# Mutating an antibody Fv against the MTH538 TIR-like domain

The target is the MTH538 TIR-like domain from Flavobacteriales (residues unprefixed): MKYFVCYTIRDKEITFSLLQHYANFLKISGDVYIDLINNNSLDKQKRVFQELDQCDVLIIIETKNVYNSKWVELEINRALELKKEIVKISVKSILEKISNSNTFC

The starting Fv (heavy chain H: and light chain L:, each numbered sequentially): VH: EVQLQQSGAELVRPGASVKLSCTTSGFSINNLFIHWVKQRPEQGLEWIGRLYPKEGDTKYDPKFQGKATITVDTSSNTAYLHLSSLTSEDTAVYYCDGLFGRPYGGYWGPGTSVTVSS VL: DIVMTQSPSSLTVTTGEKVTMTCKSSQSLLYKELDINLLTWYQQKPGQSPKLLIYWASKRASGVPDRFTGSGSGTDFTLSISGVQAEDLAVYYCQNRKGTVYTFGAGTKLELK

Predicted complex (target, then binder):
Amino acid sequence: MKYFVCYTIRDKEITFSLLQHYANFLKISGDVYIDLINNNSLDKQKRVFQELDQCDVLIIIETKNVYNSKWVELEINRALELKKEIVKISVKSILEKISNSNTFC
Amino acid sequence: EVQLQQSGAELVRPGASVKLSCTTSGFSINNLFIHWVKQRPEQGLEWIGRLYPKEGDTKYDPKFQGKATITVDTSSNTAYLHLSSLTSEDTAVYYCDGLFGRPYGGYWGPGTSVTVSS
Amino acid sequence: DIVMTQSPSSLTVTTGEKVTMTCKSSQSLLYKELDINLLTWYQQKPGQSPKLLIYWASKRASGVPDRFTGSGSGTDFTLSISGVQAEDLAVYYCQNRKGTVYTFGAGTKLELK
Repeated sequence: MKYFVCYTIRDKEITFSLLQHYANFLKISGDVYIDLINNNSLDKQKRVFQELDQCDVLIIIETKNVYNSKWVELEINRALELKKEIVKISVKSILEKISNSNTFC
Repeated sequence: EVQLQQSGAELVRPGASVKLSCTTSGFSINNLFIHWVKQRPEQGLEWIGRLYPKEGDTKYDPKFQGKATITVDTSSNTAYLHLSSLTSEDTAVYYCDGLFGRPYGGYWGPGTSVTVSS
Repeated sequence: DIVMTQSPSSLTVTTGEKVTMTCKSSQSLLYKELDINLLTWYQQKPGQSPKLLIYWASKRASGVPDRFTGSGSGTDFTLSISGVQAEDLAVYYCQNRKGTVYTFGAGTKLELK
């Protein structure tokens, strides 16, 4: 299972730490791409398209401004054209998953 | 700037075939969904089909099955529309459209005029 | 295939007036997972290629003046132009982006007095 994570840093609750913890949680069940963490390419847009095209699931972290981000819109439109599975998750749900994983380990 | 360039006007006889080209500059065609759209004189737009070059995946409007074939040469950044068995109904302007060549949506080529005349 | 029906076929107005045109689809264009409508509007000025105007039924493309407003959901969509300008002389097309065939409406021609 390969995950592509969409988010906007315009929303202050999206932090590098949140994204790192969520990536670690997702890595239990598959490969994960988060552009802020994983993209060290010289051509960052090309890398985003490559990872998006290869993903099985596009995950949108739903925050106030995520659907107003032009980069997220591009990622969503491309995923729709490719018929990718698209799922939404809130920051609260991410924090619950991270907390529950630590509790039951 | 990403630009789509299309081949020049074609004057062809009924029953012939024609191959129209659409070339991207400044951006790899492999990252675009290439759509072709037909517009007959003083008429509306008709979606012909699309190609996803990376996987060679094509979809066509059933009305154009057997009439139109969309191909790509990624080494030259060029997509092609092949039209066969031409009739007067094929007289139109044909547009290529790279819908995700910009972050916000499509980018249309200038169109190629095809005239089918006896 | 999803049939797209636009009305009226043409409008004649003066500059500064408000224009409203409609687009109806034979099937819902709502992508339920994201609550977005996969409906696109294009503007085609005389002698020019179509240009993207509105996507997701209500989002303006880059550089589109705010006098253009897309609205509607499901099967019923509206494009409005508040305070029509001379440069808005064009044919306006809607397109479905949800079906297997991305069908266009027949267009609404905007003419200015």

Nothing here is measured in a lab; every structure and outcome is a computed prediction.

## H:Asn31→Glu / H:Tyr52→Phe / H:Leu99→Thr

Is H:Asn31→Glu / H:Tyr52→Phe / H:Leu99→Thr harmful or helpful to the complex?

Result: Predicted to be helpful, and it becomes the working design. H:Glu31 keeps its Phe49 contact and adds a salt bridge to Arg78, despite nearing the like-charged Asp53. H:Phe52 loses a hydrogen bond to Asp53 but still rests on Leu82, while H:Thr99 makes no lasting contact. The salt bridge may explain the gain, though no mutation is tested alone.

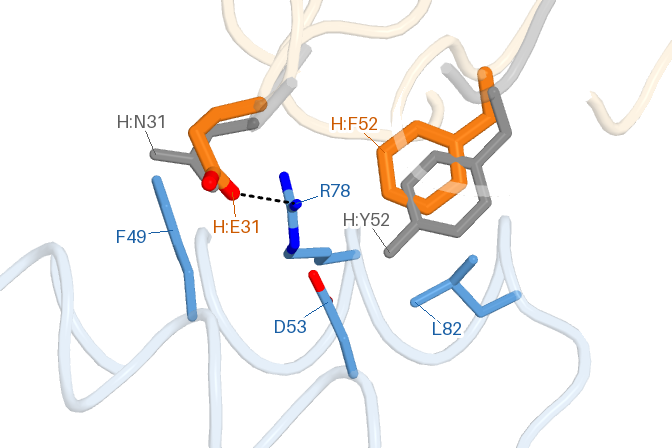
H:Asn31→Glu / H:Tyr52→Phe near Phe49, Asp53, Arg78 and Leu82, with old side chains gray, new ones orange and target residues blue. Only one of the repeated predictions is pictured each time, with dashes for its possible hydrogen bonds; only those that persist from model to model count as bonds in the text.

## L:Tyr55→Lys / L:Arg97→Lys

Does L:Tyr55→Lys / L:Arg97→Lys favour or disfavour binding?

Result: It is predicted to do neither, so the working design stands. In the framework, L:Lys55 replaces tyrosine's hydrogen bond and packing against Glu73 with a salt bridge, perhaps an even trade. L:Lys97 gives up only a glancing contact with Glu81.

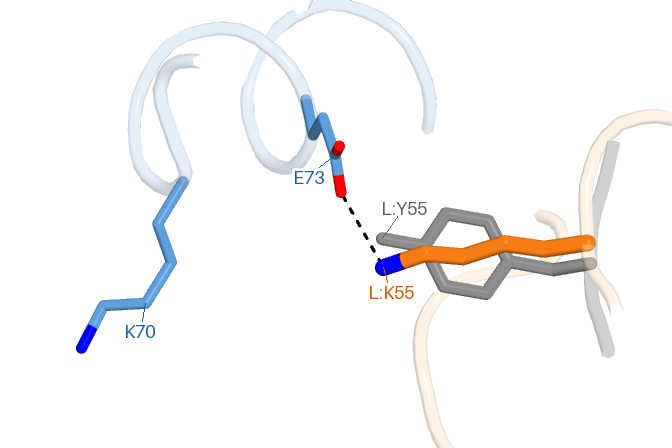
L:Tyr55→Lys beside Lys70 and Glu73.

## H:Phe100→Leu / L:Tyr31→Trp / L:Trp56→Ala

Suppose H:Phe100→Leu / L:Tyr31→Trp / L:Trp56→Ala were introduced. What would happen?

Result: Predicted binding would weaken greatly. In the working design, H:Phe100 meets Phe49, L:Tyr31 meets Leu80, and L:Trp56 covers Glu73, Ile76 and Asn77, hydrogen-bonding to the last. Removing that broad indole is a plausible cause, but the mutant cannot be placed reliably.

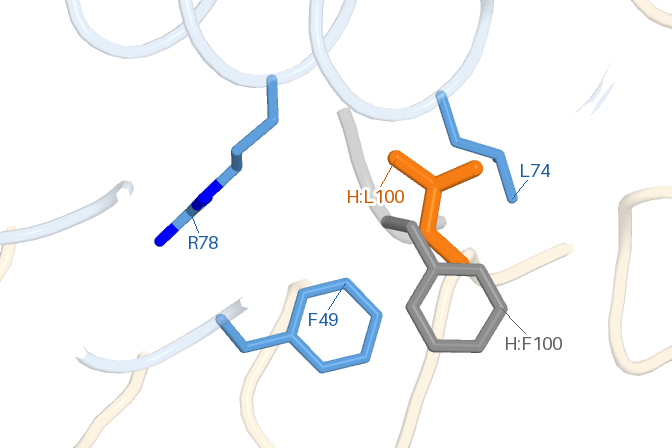
H:Phe100→Leu with Phe49, Leu74 and Arg78.

## H:Phe33→Tyr / H:Ile34→Met / H:Arg102→Trp

Does H:Phe33→Tyr / H:Ile34→Met / H:Arg102→Trp harm or help the complex?

Result: It harms the modelled complex. In CDR-H3, H:Arg102 forms a salt bridge with Glu81, touches Leu80 and bonds backbone to backbone with Asn77; tryptophan merely grazes Asn77, perhaps fitting poorly. H:Tyr33 gains a hydrogen bond to Glu81's backbone but leaves Arg78. H:Met34 stays off the target.

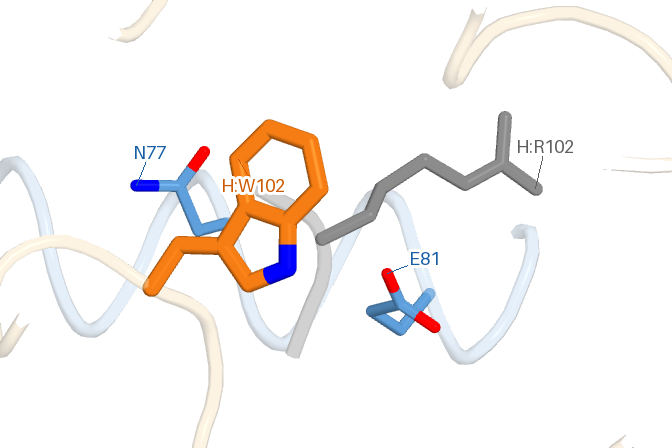
H:Arg102→Trp near Asn77 and Glu81, with the old binder overlaid on the new pose.

## H:Phe33→Tyr / H:Arg102→Thr / H:Pro103→Arg

Is binding favoured or disfavoured by H:Phe33→Tyr / H:Arg102→Thr / H:Pro103→Arg?

Result: Strongly disfavoured in the prediction, with no trustworthy pose to inspect. Threonine cannot keep the salt bridge to Glu81. H:Pro103 only brushes Asn77, but its rigid ring may help shape the loop.

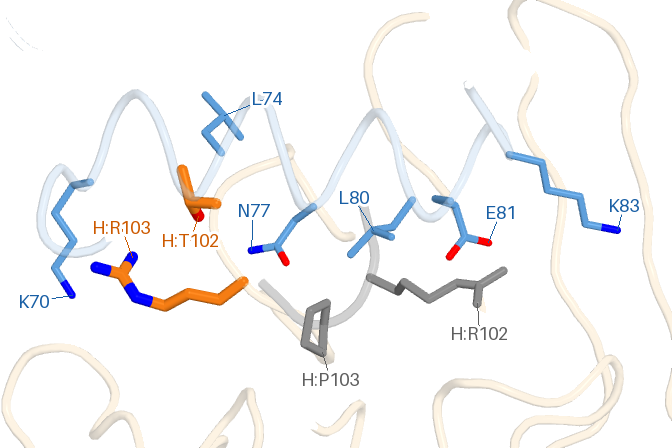
H:Arg102→Thr / H:Pro103→Arg laid onto the earlier pose, near Leu74, Asn77, Leu80 and Glu81.

## H:Glu31→Pro / L:Leu34→Asp

What would happen to binding with H:Glu31→Pro / L:Leu34→Asp?

Result: It would be expected to fall sharply. The new pose is uncertain, but L:Leu34 lies against Ile60, Ile86 and Lys88, a largely nonpolar patch where burying aspartate is probably costly. H:Pro31 also removes the charge that pairs with Arg78 and may distort CDR-H1.

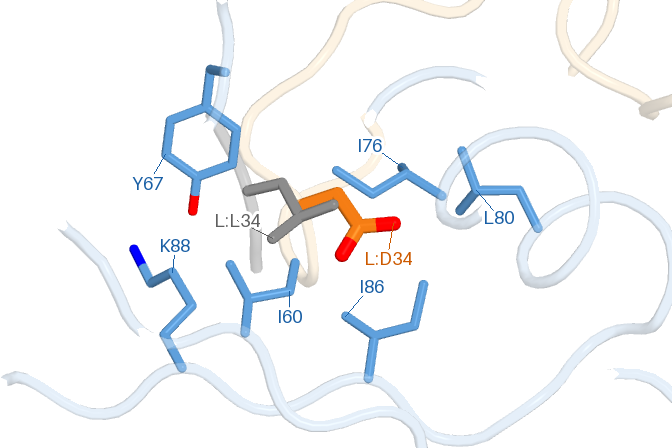
L:Leu34→Asp laid onto the earlier pose, among Ile60, Tyr67, Ile76, Ile86 and Lys88.

## H:Phe33→Asn / H:Glu55→Tyr / L:Trp56→Ala

Is H:Phe33→Asn / H:Glu55→Tyr / L:Trp56→Ala harmful or helpful?

Result: Predicted to be very harmful, leaving no dependable pose. Two rings vanish: H:Phe33 from Arg78, Glu81 and Leu82, and L:Trp56 from Glu73, Ile76 and Asn77. That lost packing likely matters more than changing H:Glu55, which scarcely reaches Asp53.

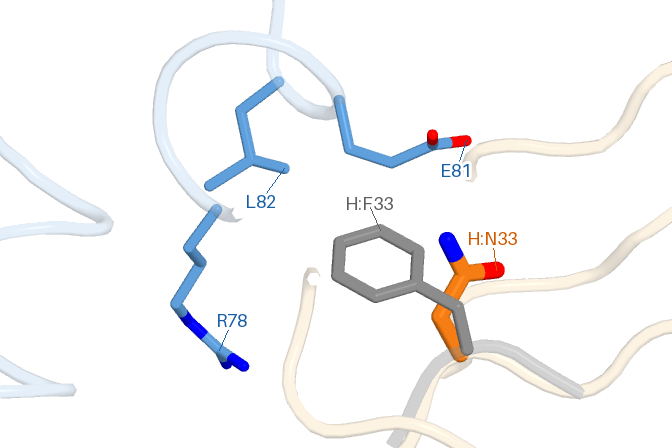
H:Phe33→Asn laid onto the earlier pose, beside Arg78, Glu81 and Leu82.

## H:Phe52→Asn / L:Leu38→Ile

Does H:Phe52→Asn / L:Leu38→Ile favour or disfavour binding?

Result: It disfavours predicted binding. Small, polar H:Asn52 hardly reaches Leu82, and the H:Glu31 salt bridge and H:Phe27 contact with Phe49 both disappear. L:Ile38 sits more firmly against Leu80, apparently without making up the loss.

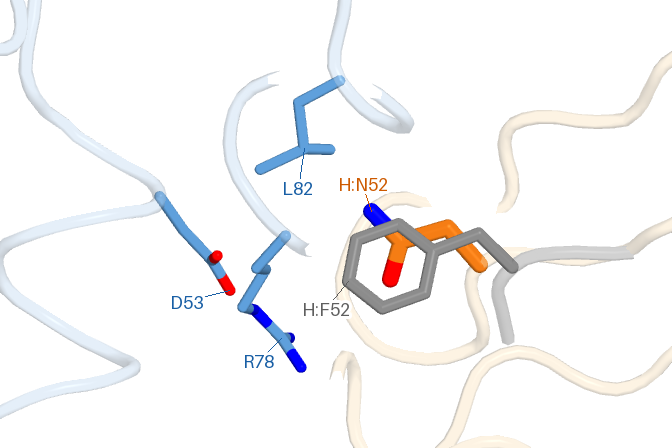
H:Phe52→Asn with Asp53, Arg78 and Leu82.

## H:Arg50→Met / H:Pro103→Ile / L:Tyr102→Phe

Suppose the binder carried H:Arg50→Met / H:Pro103→Ile / L:Tyr102→Phe. How would it fare?

Result: Computed binding would weaken. Glu81 loses its salt bridge from H:Arg50 and its hydrogen bond from L:Tyr102. Both replacements still press against it, probably leaving its charge enclosed with fewer polar partners. H:Ile103, like proline, just skims Asn77.

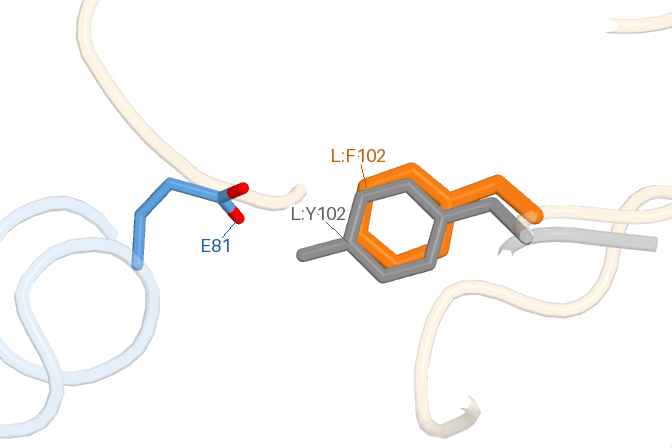
L:Tyr102→Phe beside Glu81.

## H:Gly101→Asn / L:Leu34→Val

Does H:Gly101→Asn / L:Leu34→Val harm or help the complex?

Result: Harm is predicted. The shorter L:Val34 touches Ile60 and Tyr67 but leaves Ile86 and Lys88. Neighbouring L:Glu33 loses its backbone hydrogen bond to Lys88, although L:Asp35 gains a salt bridge there. H:Asn101 grazes Gln45 and Leu74 instead of Asn77, Arg78 and Glu81, suggesting a shifted loop.

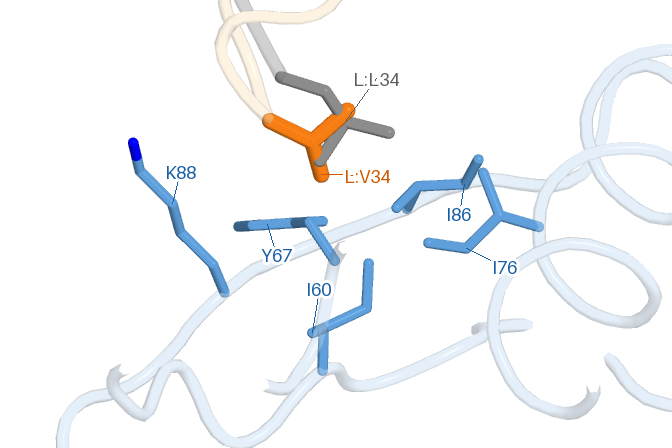
L:Leu34→Val among Ile60, Tyr67, Ile76, Ile86 and Lys88.

## H:Tyr104→Lys / L:Tyr31→Leu

Is binding favoured or disfavoured by H:Tyr104→Lys / L:Tyr31→Leu?

Result: Disfavoured, as modelled. H:Lys104 keeps Leu74 and hydrogen-bonds to Lys70's backbone, but no longer covers Asn77. L:Leu31 retains Leu80, while L:Leu34 slips off Ile60. Flat rings may suit these surfaces better than flexible chains.

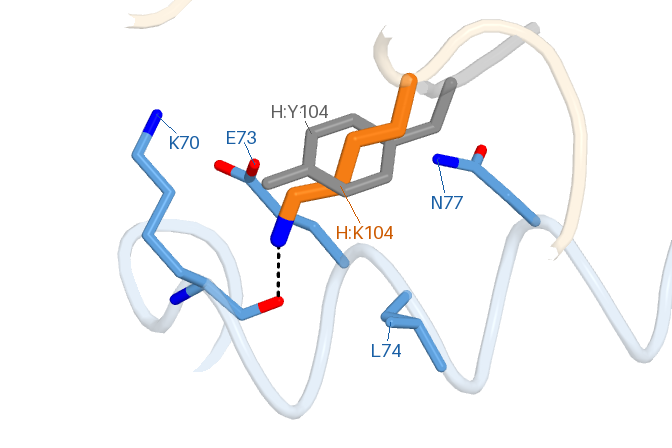
H:Tyr104→Lys with Lys70, Glu73, Leu74 and Asn77.

## H:Arg102→Leu / L:Glu33→Leu

Suppose H:Arg102→Leu / L:Glu33→Leu were introduced. What would happen?

Result: Predicted binding would improve, and this becomes the working design. L:Leu33 keeps the backbone hydrogen bond to Lys88 and adds packing against Ile86 and Lys88. H:Leu102 gives up the Glu81 salt bridge but settles against Asn77, keeping a backbone hydrogen bond there. That bridge thus seems dispensable, perhaps because H:Arg50 still serves Glu81. Either mutation could drive the gain.

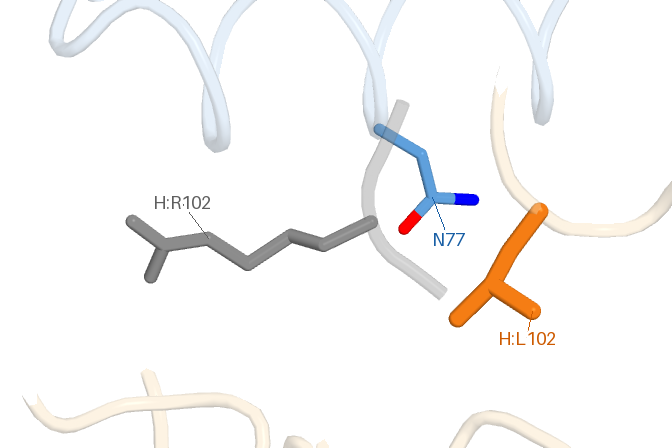
H:Arg102→Leu beside Asn77, with the old binder overlaid on the new pose.

## H:Asn30→Thr / L:Leu33→Thr

Is H:Asn30→Thr / L:Leu33→Thr harmful or helpful?

Result: Helpful in the prediction, so both mutations join the working design. L:Thr33 keeps Ile86 and the backbone bond but sheds its packing against Lys88, and H:Thr30 has no stable contact. Neither change explains the gain directly. Elsewhere, H:Glu31 regains Phe49, L:Tyr31 reaches Ile86 and H:Tyr104 bonds to Lys70's backbone, while H:Pro103 loses contacts.

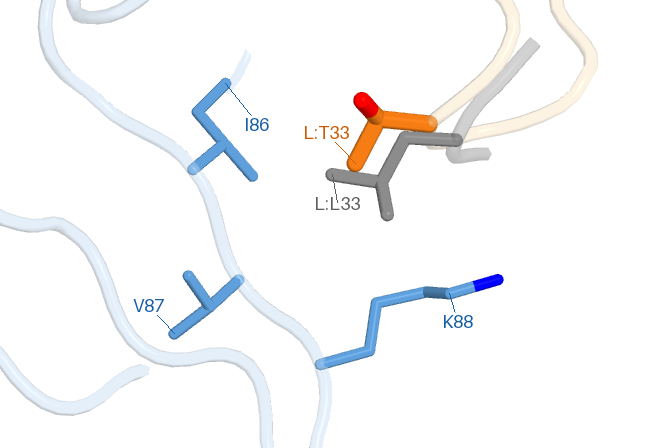
L:Leu33→Thr alongside Ile86, Val87 and Lys88.

## L:Tyr31→Phe / L:Thr100→Ile

Does L:Tyr31→Phe / L:Thr100→Ile favour or disfavour binding?

Result: It disfavours computed binding. L:Phe31 still covers Leu80 and Ile86, and L:Ile100, like threonine, stays off the target. H:Tyr104 loses its bond to Lys70, but contacts at the mutated sites offer no explanation.

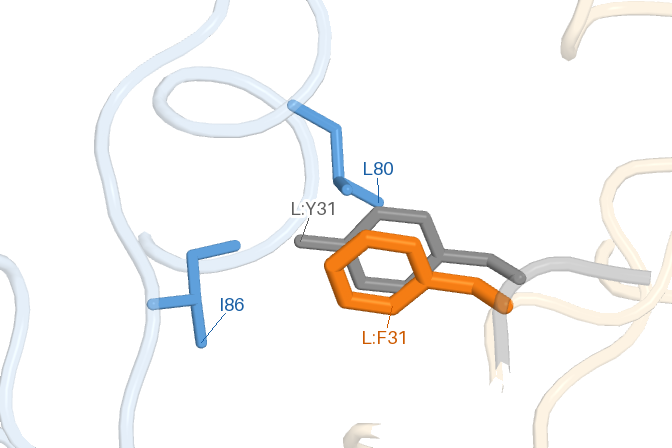
L:Tyr31→Phe with Leu80 and Ile86.

## L:Tyr31→Phe / L:Thr33→Leu

What would happen to binding with L:Tyr31→Phe / L:Thr33→Leu?

Result: It would be expected to weaken. L:Phe31 keeps its contacts and L:Leu33 regains packing against Lys88, yet H:Tyr104 again loses its bond to Lys70. Both mutants with L:Phe31 fare worse, hinting that tyrosine's hydroxyl matters, though neither isolates it.

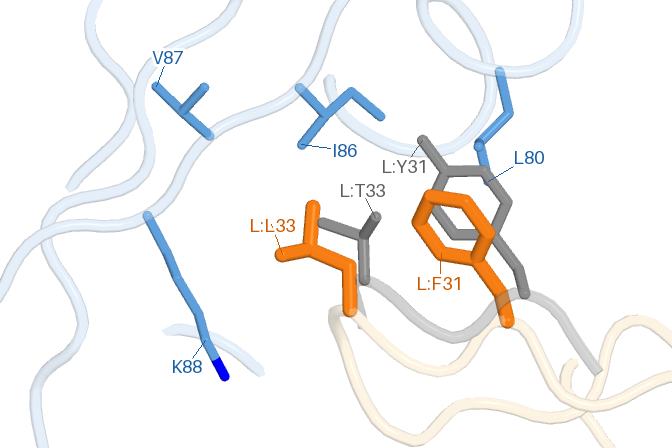
L:Tyr31→Phe / L:Thr33→Leu near Leu80, Ile86, Val87 and Lys88.

## H:Leu102→Asp / L:Tyr31→Arg / L:Tyr102→Arg

Is H:Leu102→Asp / L:Tyr31→Arg / L:Tyr102→Arg harmful or helpful?

Result: Predicted to be harmful. H:Asp102 abandons Asn77, Leu80 and Glu81 for Leu74, possibly repelled by Glu81. L:Arg31 loses Ile86, and L:Leu34 leaves Ile60 and Tyr67. A new salt bridge from L:Arg102 to Glu81 apparently cannot compensate.

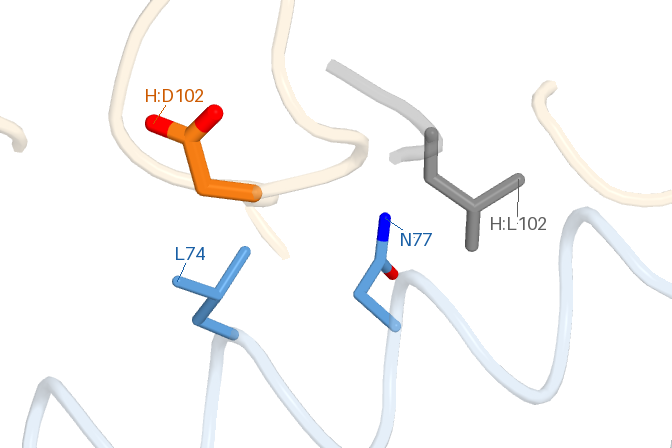
H:Leu102→Asp near Leu74 and Asn77, with the old binder overlaid on the new pose.

## Which design results?

The best design carries H:Asn30→Thr / H:Asn31→Glu / H:Tyr52→Phe / H:Leu99→Thr / H:Arg102→Leu / L:Glu33→Thr. Its interface is confidently modelled and predicted to be far better than the starting one.

Its sequence: VH: EVQLQQSGAELVRPGASVKLSCTTSGFSITELFIHWVKQRPEQGLEWIGRLFPKEGDTKYDPKFQGKATITVDTSSNTAYLHLSSLTSEDTAVYYCDGTFGLPYGGYWGPGTSVTVSS VL: DIVMTQSPSSLTVTTGEKVTMTCKSSQSLLYKTLDINLLTWYQQKPGQSPKLLIYWASKRASGVPDRFTGSGSGTDFTLSISGVQAEDLAVYYCQNRKGTVYTFGAGTKLELK

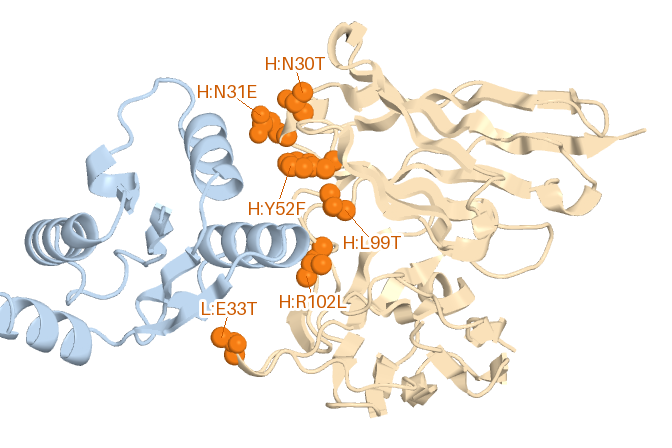
The final complex, with the target pale blue, the binder pale orange and side chains that differ from the start as orange spheres.

## What does this target want from a binder?

The predictions favour broad packing along the target helix from Lys70 to Leu82, supplied by aromatic H:Phe33, H:Phe52, H:Phe100, H:Tyr104, L:Tyr31 and L:Trp56, together with H:Leu102. They also favour a full-sized leucine, L:Leu34, against Ile60 and Ile86, with uncharged L:Thr33 bonding through its backbone to Lys88.

The target's acids appear to want polar partners: H:Arg50 and L:Tyr102 for Glu81, and L:Lys59 and L:Tyr55 for Glu73, with lysine tolerated in place of that last tyrosine. H:Glu31 suits the site by Phe49 and Arg78, although its salt bridge is absent from the final model.

The predictions discourage removing the aromatic rings, shortening or charging L:Leu34, stripping Glu81 of polar partners, or trading packing for extra salt bridges. Because every mutant combines changes, each single-position preference remains an inference.